# Fitting a nanobody to a Bacillus group-specific protein

An acidic surface interspersed with aromatic and aliphatic side chains poses a chemical problem: a binder must cover the greasy patches without stranding charged groups away from water or a partner. The target here, a group-specific protein from Bacillus (possibly one domain of it), presents such a site.

Target sequence: MKLYFKDIHLGDISNANGDGFWMYGDINFTNNISDFKEFLNKMVDENNPSLDDVNPILLDENNWFVSKNDQLEGIGIPAVYFDSNEIEWRWR

Starting nanobody: EVQLQASGGGFVQPGGSLRLSCAASGYTGGLRGIGWFRQAPGKEREFVSAIIWWPIESTYYADSVKGRFTISRDNSKNTVYLQMNSLRAEDTATYYCAPGLLRGFRLFGKNPDYWGQGTQVTVSS

Here is the predicted structure of the unmutated complex.
């Protein structure tokens, strides 16, 4: 599986598991991830930080995808953990 | 640590309605959503519905309940409701609510210590 924002490939997901709706796995990032790190770190900050300075296209769930057998499937905004190279997501 | 209490179950005829409540207490600072799951005797626990309110409010439904069930959140932010309409015999189960927290469950439902006590829904003529 592969993580996308719009048509931008952000990483390769391995060891995907879950209950068919709520999913998790390991992720290996592409070089494209660097432009998304600040945003994705905010998404997993337990203090629910201010979103006033966030580009609203990043908050649009319709822009987030996981590819499965080369088919893009819609997801919610993913939880990405850079300290452990883990990802959690839900299907839309 | 967040604690969740599900309530509002009961006995109802097919076609009837019930409203379940999930009340959160304890530490709620990192709580981003609440999900409903159900388990009938001898069956696997299954996803029913979820509401996530940070960063953006979103609602989700299993296909088996779409159009019949509605999830909502009290403006006080401590209670989530599941309105169940057009109930069927196959909706009979114990219903559990689970917290949407980071890292702890791979999002919803994987750690039974967070489910609290369930509430029984029985749909029978």
């Amino acid at each position: 599986m592969k993580l996308y924002f719009k048509d931008i490939h952000l990483g390769d997901i391995s060891n995907a598991n879950g209950d068919g709706f709520w999913m998790y796995g390991d992720i290996n990032f592409t070089n494209n991830i660097s432009d998304f790190k600040e945003f994705l770190n905010k998404m997993v900050d337990e203090n629910n930080p201010s979103l006033d300075d966030v580009n609203p296209i990043l908050l649009d769930e319709n822009n987030w995808f996981v590819s499965k057998n080369d088919q893009l499937e819609g997801i919610g905004i993913p939880a990405v953990y850079f300290d452990s190279n883990e990802i959690e997501w839900r299907w839309r | 640590e967040v604690q969740l209490q599900a309530s509002g179950g009961g006995f109802v005829q097919p076609g009837g309605s019930l409203r379940l409540s999930c009340a959160a207490s304890g530490y709620t600072g990192g709580l981003r959503g609440i999900g409903w799951f159900r388990q009938a005797p001898g069956k696997e626990r299954e996803f029913v519905s979820a509401i996530i309110w940070w960063p953006i409010e979103s609602t989700y439904y299993a296909d088996s309940v779409k159009g019949r069930f509605t999830i909502s959140r009290d403006n006080s932010k401590n209670t989530v409701y599941l309105q169940m309409n057009s109930l069927r015999a196959e909706d009979t189960a114990t219903y559990y609510c689970a917290p949407g927290l980071l890292r702890g469950f791979r999002l919803f439902g994987k750690n039974p210590d967070y489910w609290g006590q369930g509430t029984q829904v029985t749909v029978s003529s």

All structures and binding outcomes here are computational estimates, not measurements. Each step applies replacements to the parent, the best design so far. Numbering is sequential along each chain rather than by an antibody scheme, and residues belong to the nanobody unless marked as the target's.

## Step 1: R32H, S58K, R103V

R32 in CDR1 hydrogen-bonds to target N48 and the backbone of target M43 and D45, and S58 in CDR2 to target E61. R103 in CDR3 engages target Y81 and D83. What follows when all three change?

Result: The replacements are predicted to be tolerated, and the parent stays. In a different pose, H32 still bonds to target N48, K58 has no steady partner, and V103 lies against target M43, I77, P78 and A79. New hydrophobic packing may offset the lost polar bonds.

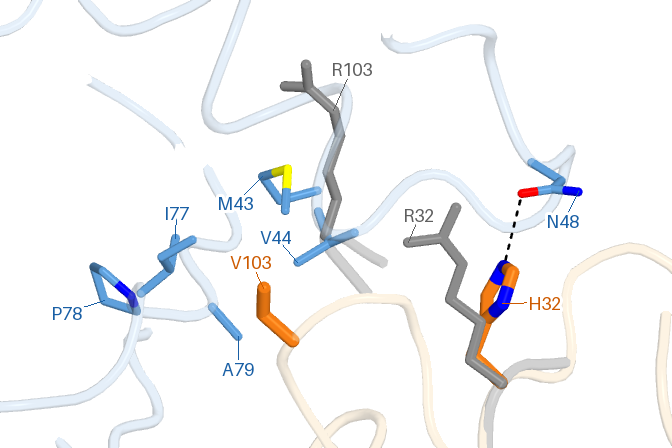
R103V and R32H near target M43, N48 and I77, with old side chains gray, new ones orange and target residues blue. Only one of the repeated predictions is pictured each time, with dashes for its possible hydrogen bonds; the text goes by what most predictions agree on, which may be fewer bonds.

## Step 2: R32H, P55F, F108M

R32 bonds to target M43, D45 and N48, P55 in CDR2 rests against target M43 and L59, and F108 in CDR3 meets target W22. How do histidine, phenylalanine and methionine compare?

Result: Predicted affinity falls. No reliable pose emerges, so contacts cannot explain the loss.

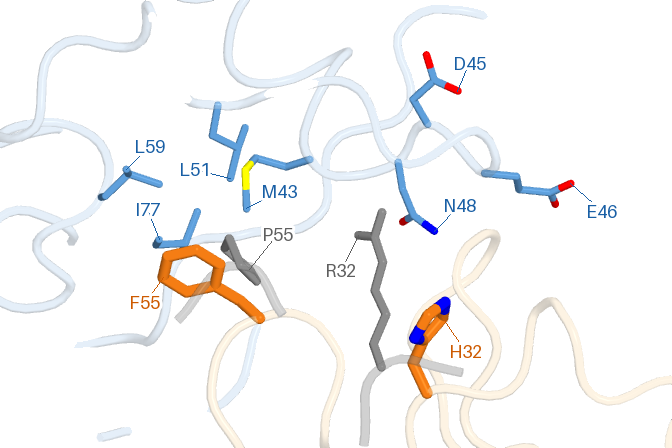
P55F and R32H with target M43, D45, N48 and L59.

## Step 3: W54Y, P55V

W54 in CDR2 covers target M43, N48, P49 and L51, while P55 touches target M43 and L59. What do a smaller ring and a freer backbone do?

Result: Predicted affinity rises, and this becomes the parent. In a shifted pose, Y54 nestles among target W22, M43, P78 and A79, hydrogen-bonding to the backbone of the last two. V55 meets target I77 and Y27 bonds to target E46, although bonds to target E61 and M43 disappear. The tyrosine hydroxyl plausibly anchors the loop, but the two replacements cannot be credited separately.

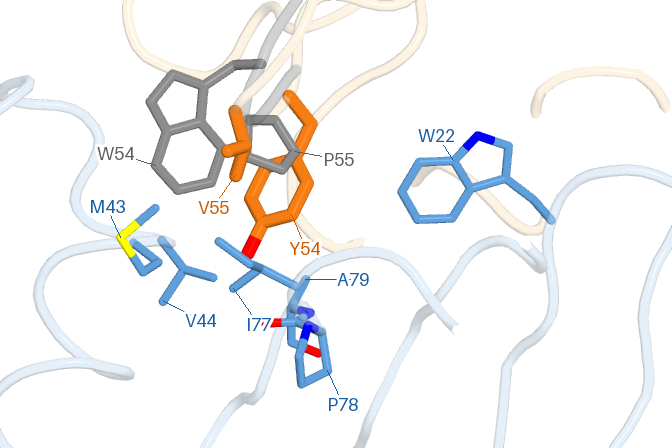
W54Y and P55V with target W22, M43, I77, P78 and A79.

## Step 4: G30H, Y54M

G30 in CDR1 grazes target E46, and Y54 bonds to the target backbone at P78 and A79. How do histidine and methionine fare?

Result: The variant underperforms in silico. H30 leans on target E46 and M54 on target M43 and A79. Methionine has no hydroxyl for the backbone bonds, a likely cost.

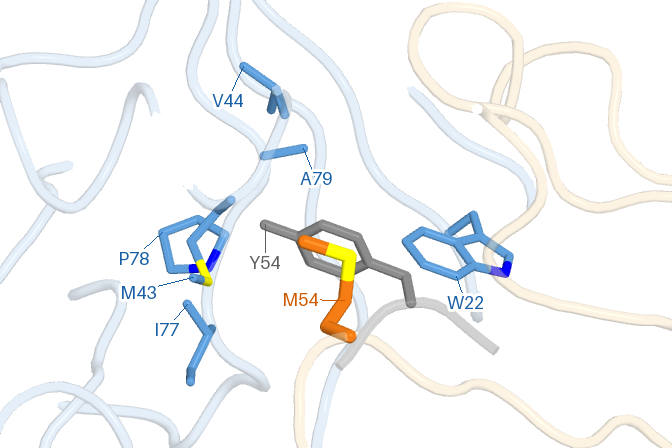
Y54M with target W22, M43, P78 and A79.

## Step 5: V55P, F105L, K110S

V55 touches target I77. In CDR3, F105 contacts target W22 and E88, while K110 pairs with target D19 and bonds to target Y24. What happens with proline restored and two smaller side chains?

Result: Predicted affinity decreases. The pose shifts, P55 meets target M43, and neither L105 nor S110 holds a contact. Y54 loses its bond to target P78, perhaps because proline redirects CDR2.

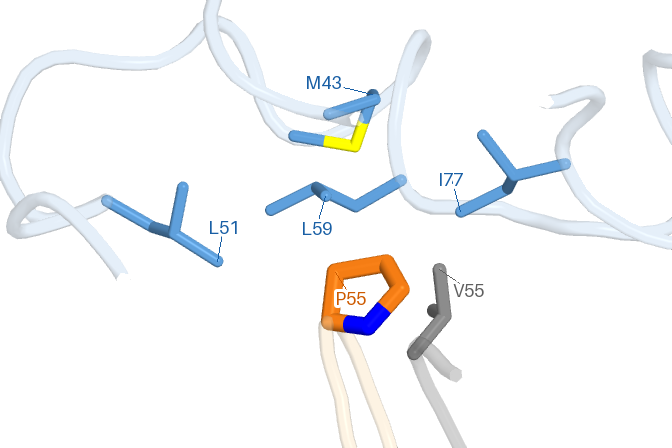
V55P with target M43, L51, L59 and I77.

## Step 6: I56F, P112Y

I56 in CDR2 only brushes target E61 and R90, and P112 in CDR3 has no lasting contact. Do aromatic rings make a difference?

Result: Predicted affinity is essentially unchanged, so the parent stays. F56 rests against target E61 and Y112 finds no partner. A nonpolar ring beside glutamate probably adds little.

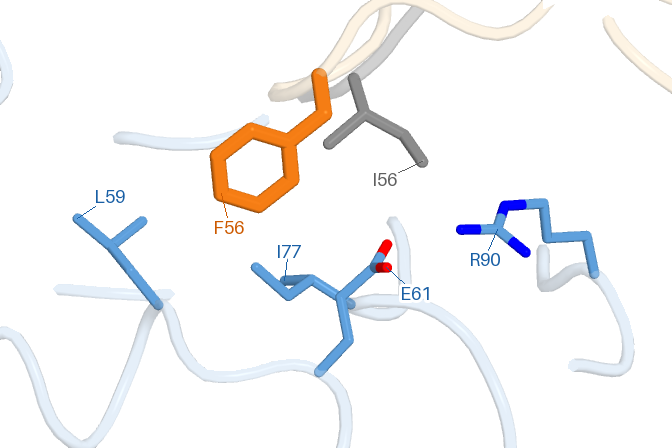
I56F with target L59, E61, I77 and R90.

## Step 7: Y27F, R32G

In CDR1, Y27 hydrogen-bonds to target E46 and R32 to target N48. What is the effect of removing both donors?

Result: Predicted affinity falls sharply, and no dependable pose is found. The two bonds may together help position CDR1, and glycine may also loosen it.

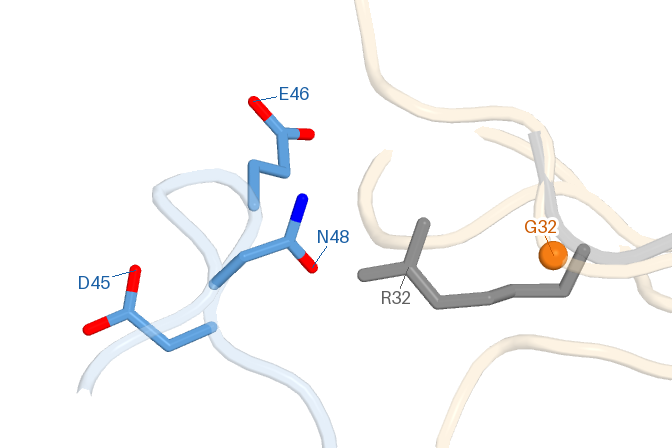
R32G with target D45, E46 and N48.

## Step 8: V55Y, F108V

V55 sits against target I77, and F108 against target F21. What if CDR2 gains a ring while CDR3 gives one up?

Result: The exchange is predicted to impair binding. Y55 contacts target M43, E61 and I77, hydrogen-bonding to the last two, but V108 merely skims target D19, and Y54 leaves target W22. Lost aromatic packing seems to outweigh the added bonds.

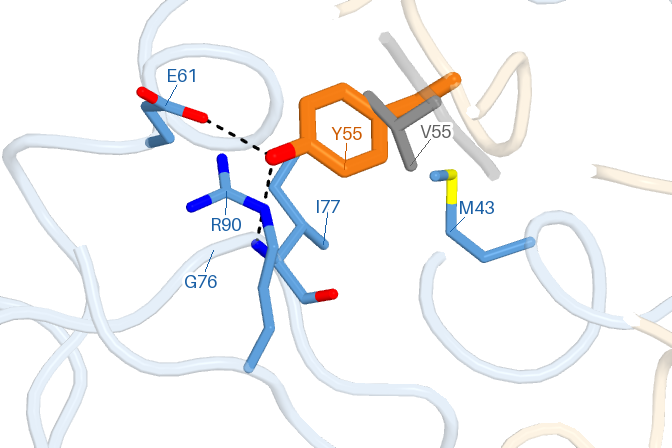
V55Y with target M43, E61 and I77.

## Step 9: R106Y, F108H

R106 in CDR3 lies on target Y24, pairs with target E86 and bonds through its backbone to target E88. F108 touches target F21. How do two polar rings compare?

Result: The pair is predicted to be damaging. Y106 scarcely reaches target E88 and H108 disengages, suggesting that CDR3 loses both charge pairing and hydrophobic support.

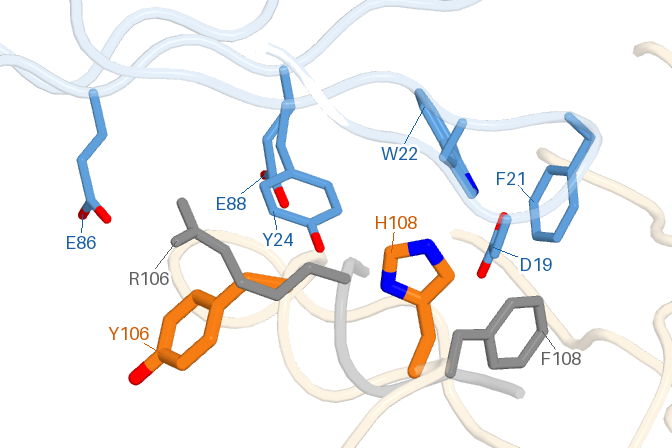
R106Y and F108H with target F21, Y24, E86 and E88.

## Step 10: Y27F, G30D, F105Y

Y27 bonds to target E46, which G30 grazes, and F105 engages target W22 and E88. What comes of removing one hydroxyl, adding another and introducing an acid?

Result: Predicted affinity decreases. F27 cannot keep the bond, D30 sits against target E46, and Y105 retains only a glancing contact with target E88. Repulsion between acids and poorer CDR3 packing could both contribute.

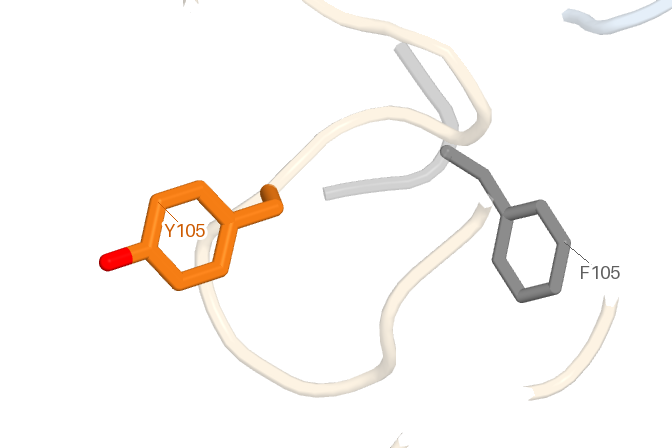
A close-up of F105Y.

## Step 11: G30H, I52P, R103Y

G30 lies near target E46, and I52 in CDR2 touches target F21 and W22. R103 contacts target Y81 and S84 and forms a salt bridge with target D83. How does this trio of replacements fare?

Result: It underperforms severely in silico, with no trustworthy pose. Proline may distort CDR2, and tyrosine cannot form the salt bridge, but neither cause is isolated.

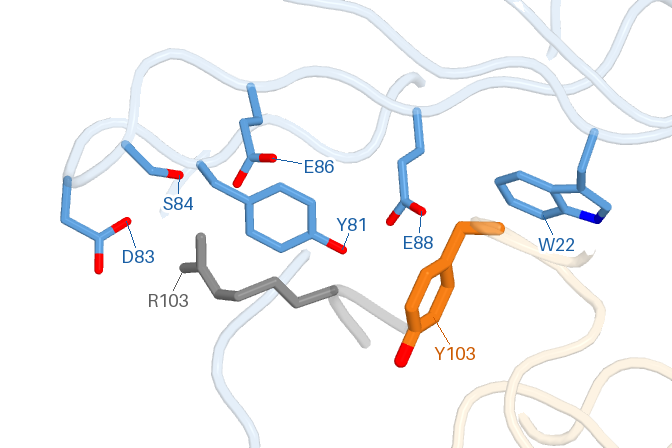
R103Y with target Y81, D83 and S84.

## Step 12: Y54V, L102W, K110R

Y54 bonds to target P78 and A79, L102 in CDR3 touches target V44, and K110 pairs with target D19. What does resizing all three do?

Result: The set is predicted to be highly damaging, and the pose is uncertain. Valine lacks tyrosine's reach and hydroxyl, while tryptophan may crowd the target.

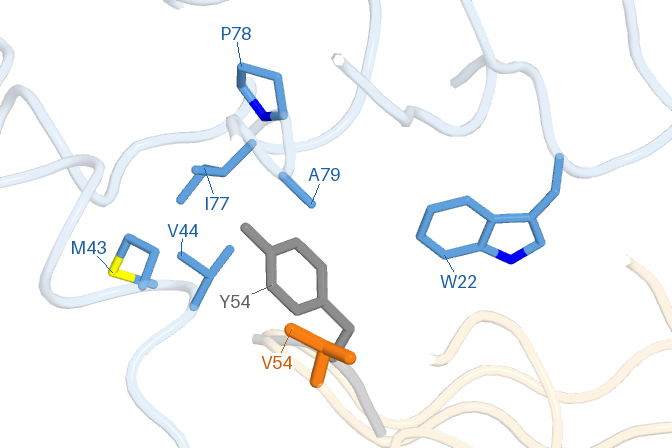
Y54V with target W22, M43, P78 and A79.

## Step 13: Y27R, R103I

Y27 bonds to target E46, while R103 engages target Y81, D83 and S84. What if a positive charge moves from CDR3 to CDR1?

Result: Predicted affinity falls steeply, leaving no credible pose to inspect. Even against an acidic target, the placement of charge seems to matter as well as its total.

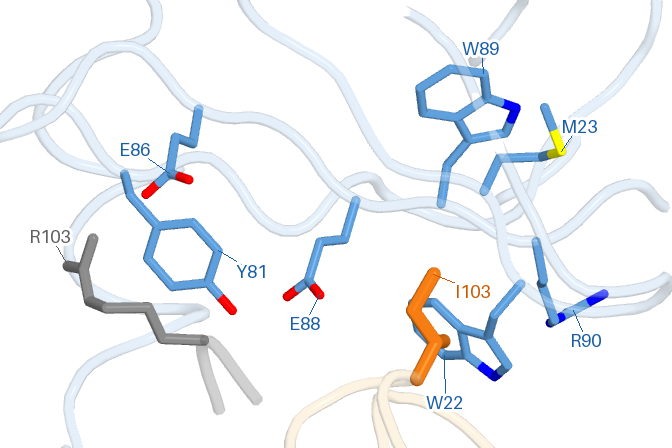
R103I with target W22, Y81, E86 and E88.

## Step 14: Y54G, S58N

Y54 sits among target W22, M43, P78 and A79, whereas S58 only brushes target R90. How do glycine and asparagine serve?

Result: They are predicted to impair binding greatly, and no convincing pose emerges. Removing the well-connected tyrosine is the likelier cause.

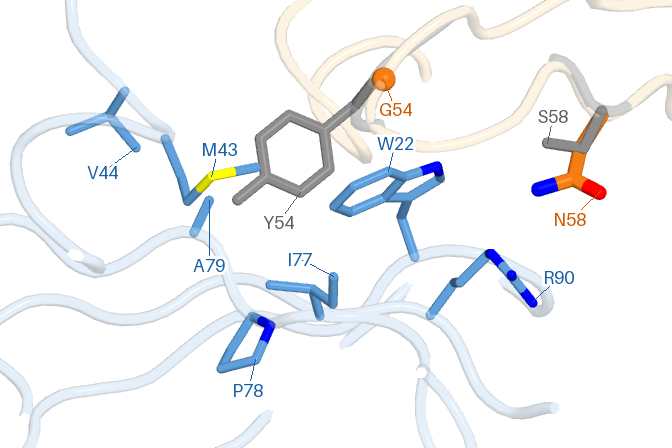
Y54G and S58N with target W22, M43, P78, A79 and R90.

## Step 15: I56Y, F105L

I56 lightly touches target E61 and R90. F105 lies against target W22 and E88, bonding to the latter through its own backbone. What do tyrosine and leucine bring?

Result: The variant outperforms in silico and becomes the parent. Y56 rests on target E61 and bonds to the backbone of target L59, while L105 preserves the old contacts. Framework Y60 gains a bond to target R90, though I52 leaves target W22. Comparison with phenylalanine in step 6 points to the hydroxyl, but the accompanying replacements differ.

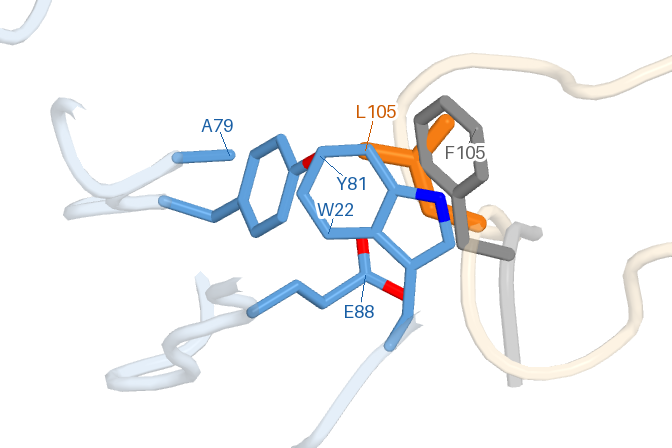
F105L with target W22, A79, Y81 and E88.

## Step 16: G29K, Y56D

G29 in CDR1 skims target E46 and N48, and Y56 engages target L59 and E61. What happens when both become charged?

Result: Predicted affinity decreases sharply. K29 reaches target E46, but D56 has no stable contact. Aspartate is probably too short to replace tyrosine and may be repelled by target E61.

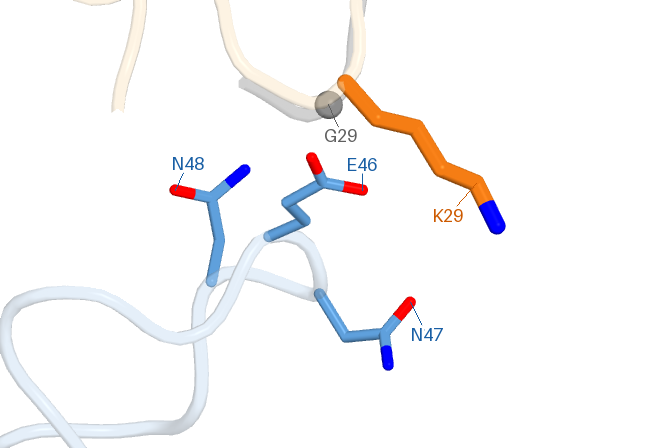
G29K with target E46, N47 and N48.

## Step 17: R103S, L105R

R103 holds target Y81 and D83, and L105 contacts target W22 and E88. What follows from moving the arginine two positions along?

Result: The move is predicted to be damaging. S103 and R105 only graze target Y81 and E88, respectively. R106 also loses its bond to target E88 and K110 its bridge to target D19, suggesting a wider loosening of CDR3.

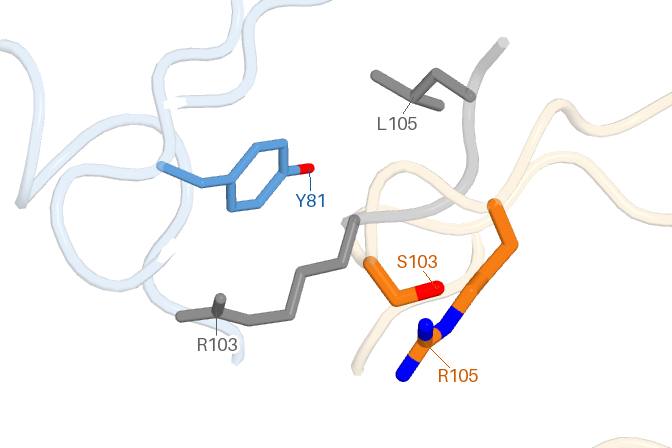
L105R and R103S with target Y81.

## Step 18: G33A, K110S, D113G

K110 forms a salt bridge with target D19, while G33 in CDR1 and D113 in CDR3 have no steady target partners. How do three small residues fare here?

Result: The combination is predicted to be advantageous and is kept. S110 hardly reaches target D19, and A33 and G113 make no lasting contact. The contacts do not explain the gain, which might reflect loop shape.

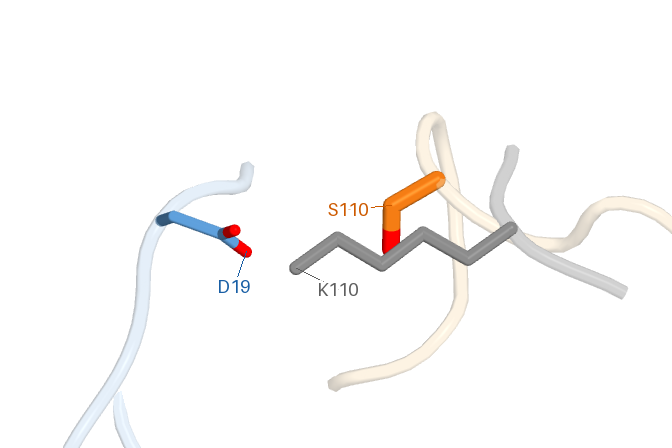
K110S with target D19.

## The resulting nanobody

The best design comes from step 18 and carries G33A, W54Y, P55V, I56Y, F105L, K110S and D113G. It far outperforms the start in silico, with a confidently modelled interface.

Final sequence: EVQLQASGGGFVQPGGSLRLSCAASGYTGGLRAIGWFRQAPGKEREFVSAIIWYVYESTYYADSVKGRFTISRDNSKNTVYLQMNSLRAEDTATYYCAPGLLRGLRLFGSNPGYWGQGTQVTVSS

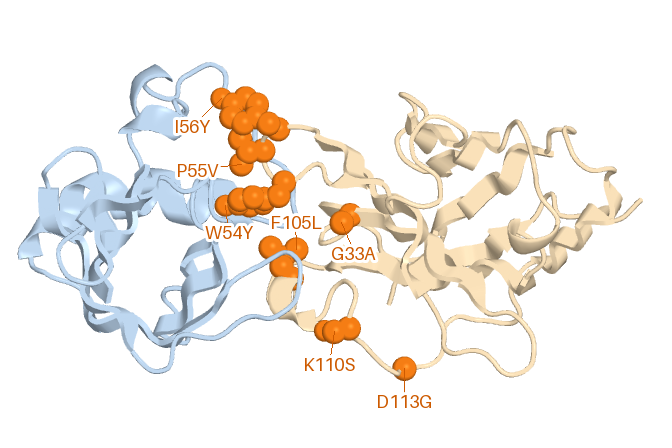
The whole final complex, with the target pale blue, the binder pale orange and side chains that differ from the start as orange spheres.

## What this target wants from a binder

The predictions favor CDR2 tyrosines that combine packing with hydrogen bonds to the target backbone: Y54 at target P78 and A79, and Y56 at target L59. Between them, compact V55 suits target I77.

They also favor hydrophobic cover for target F21 and W22, supplied collectively by F47, A50, I52, Y60, L105 and F108, with L102 against target V44. Polar partners complete the modelled interface: Y27 for target E46, R32 for target N48, R103 for target Y81 and D83, and the backbone of L105 and R106 for target E88.

The predictions discourage removing the ring at 54, placing acids at 30 or 56 beside target glutamates, and replacing Y27 or F108. Losing R103 is tolerated only in a variant with a different pose. These preferences are inferred from combined replacements, and context matters: F105L and K110S appear together in a design whose predicted affinity falls, yet both belong to the best one.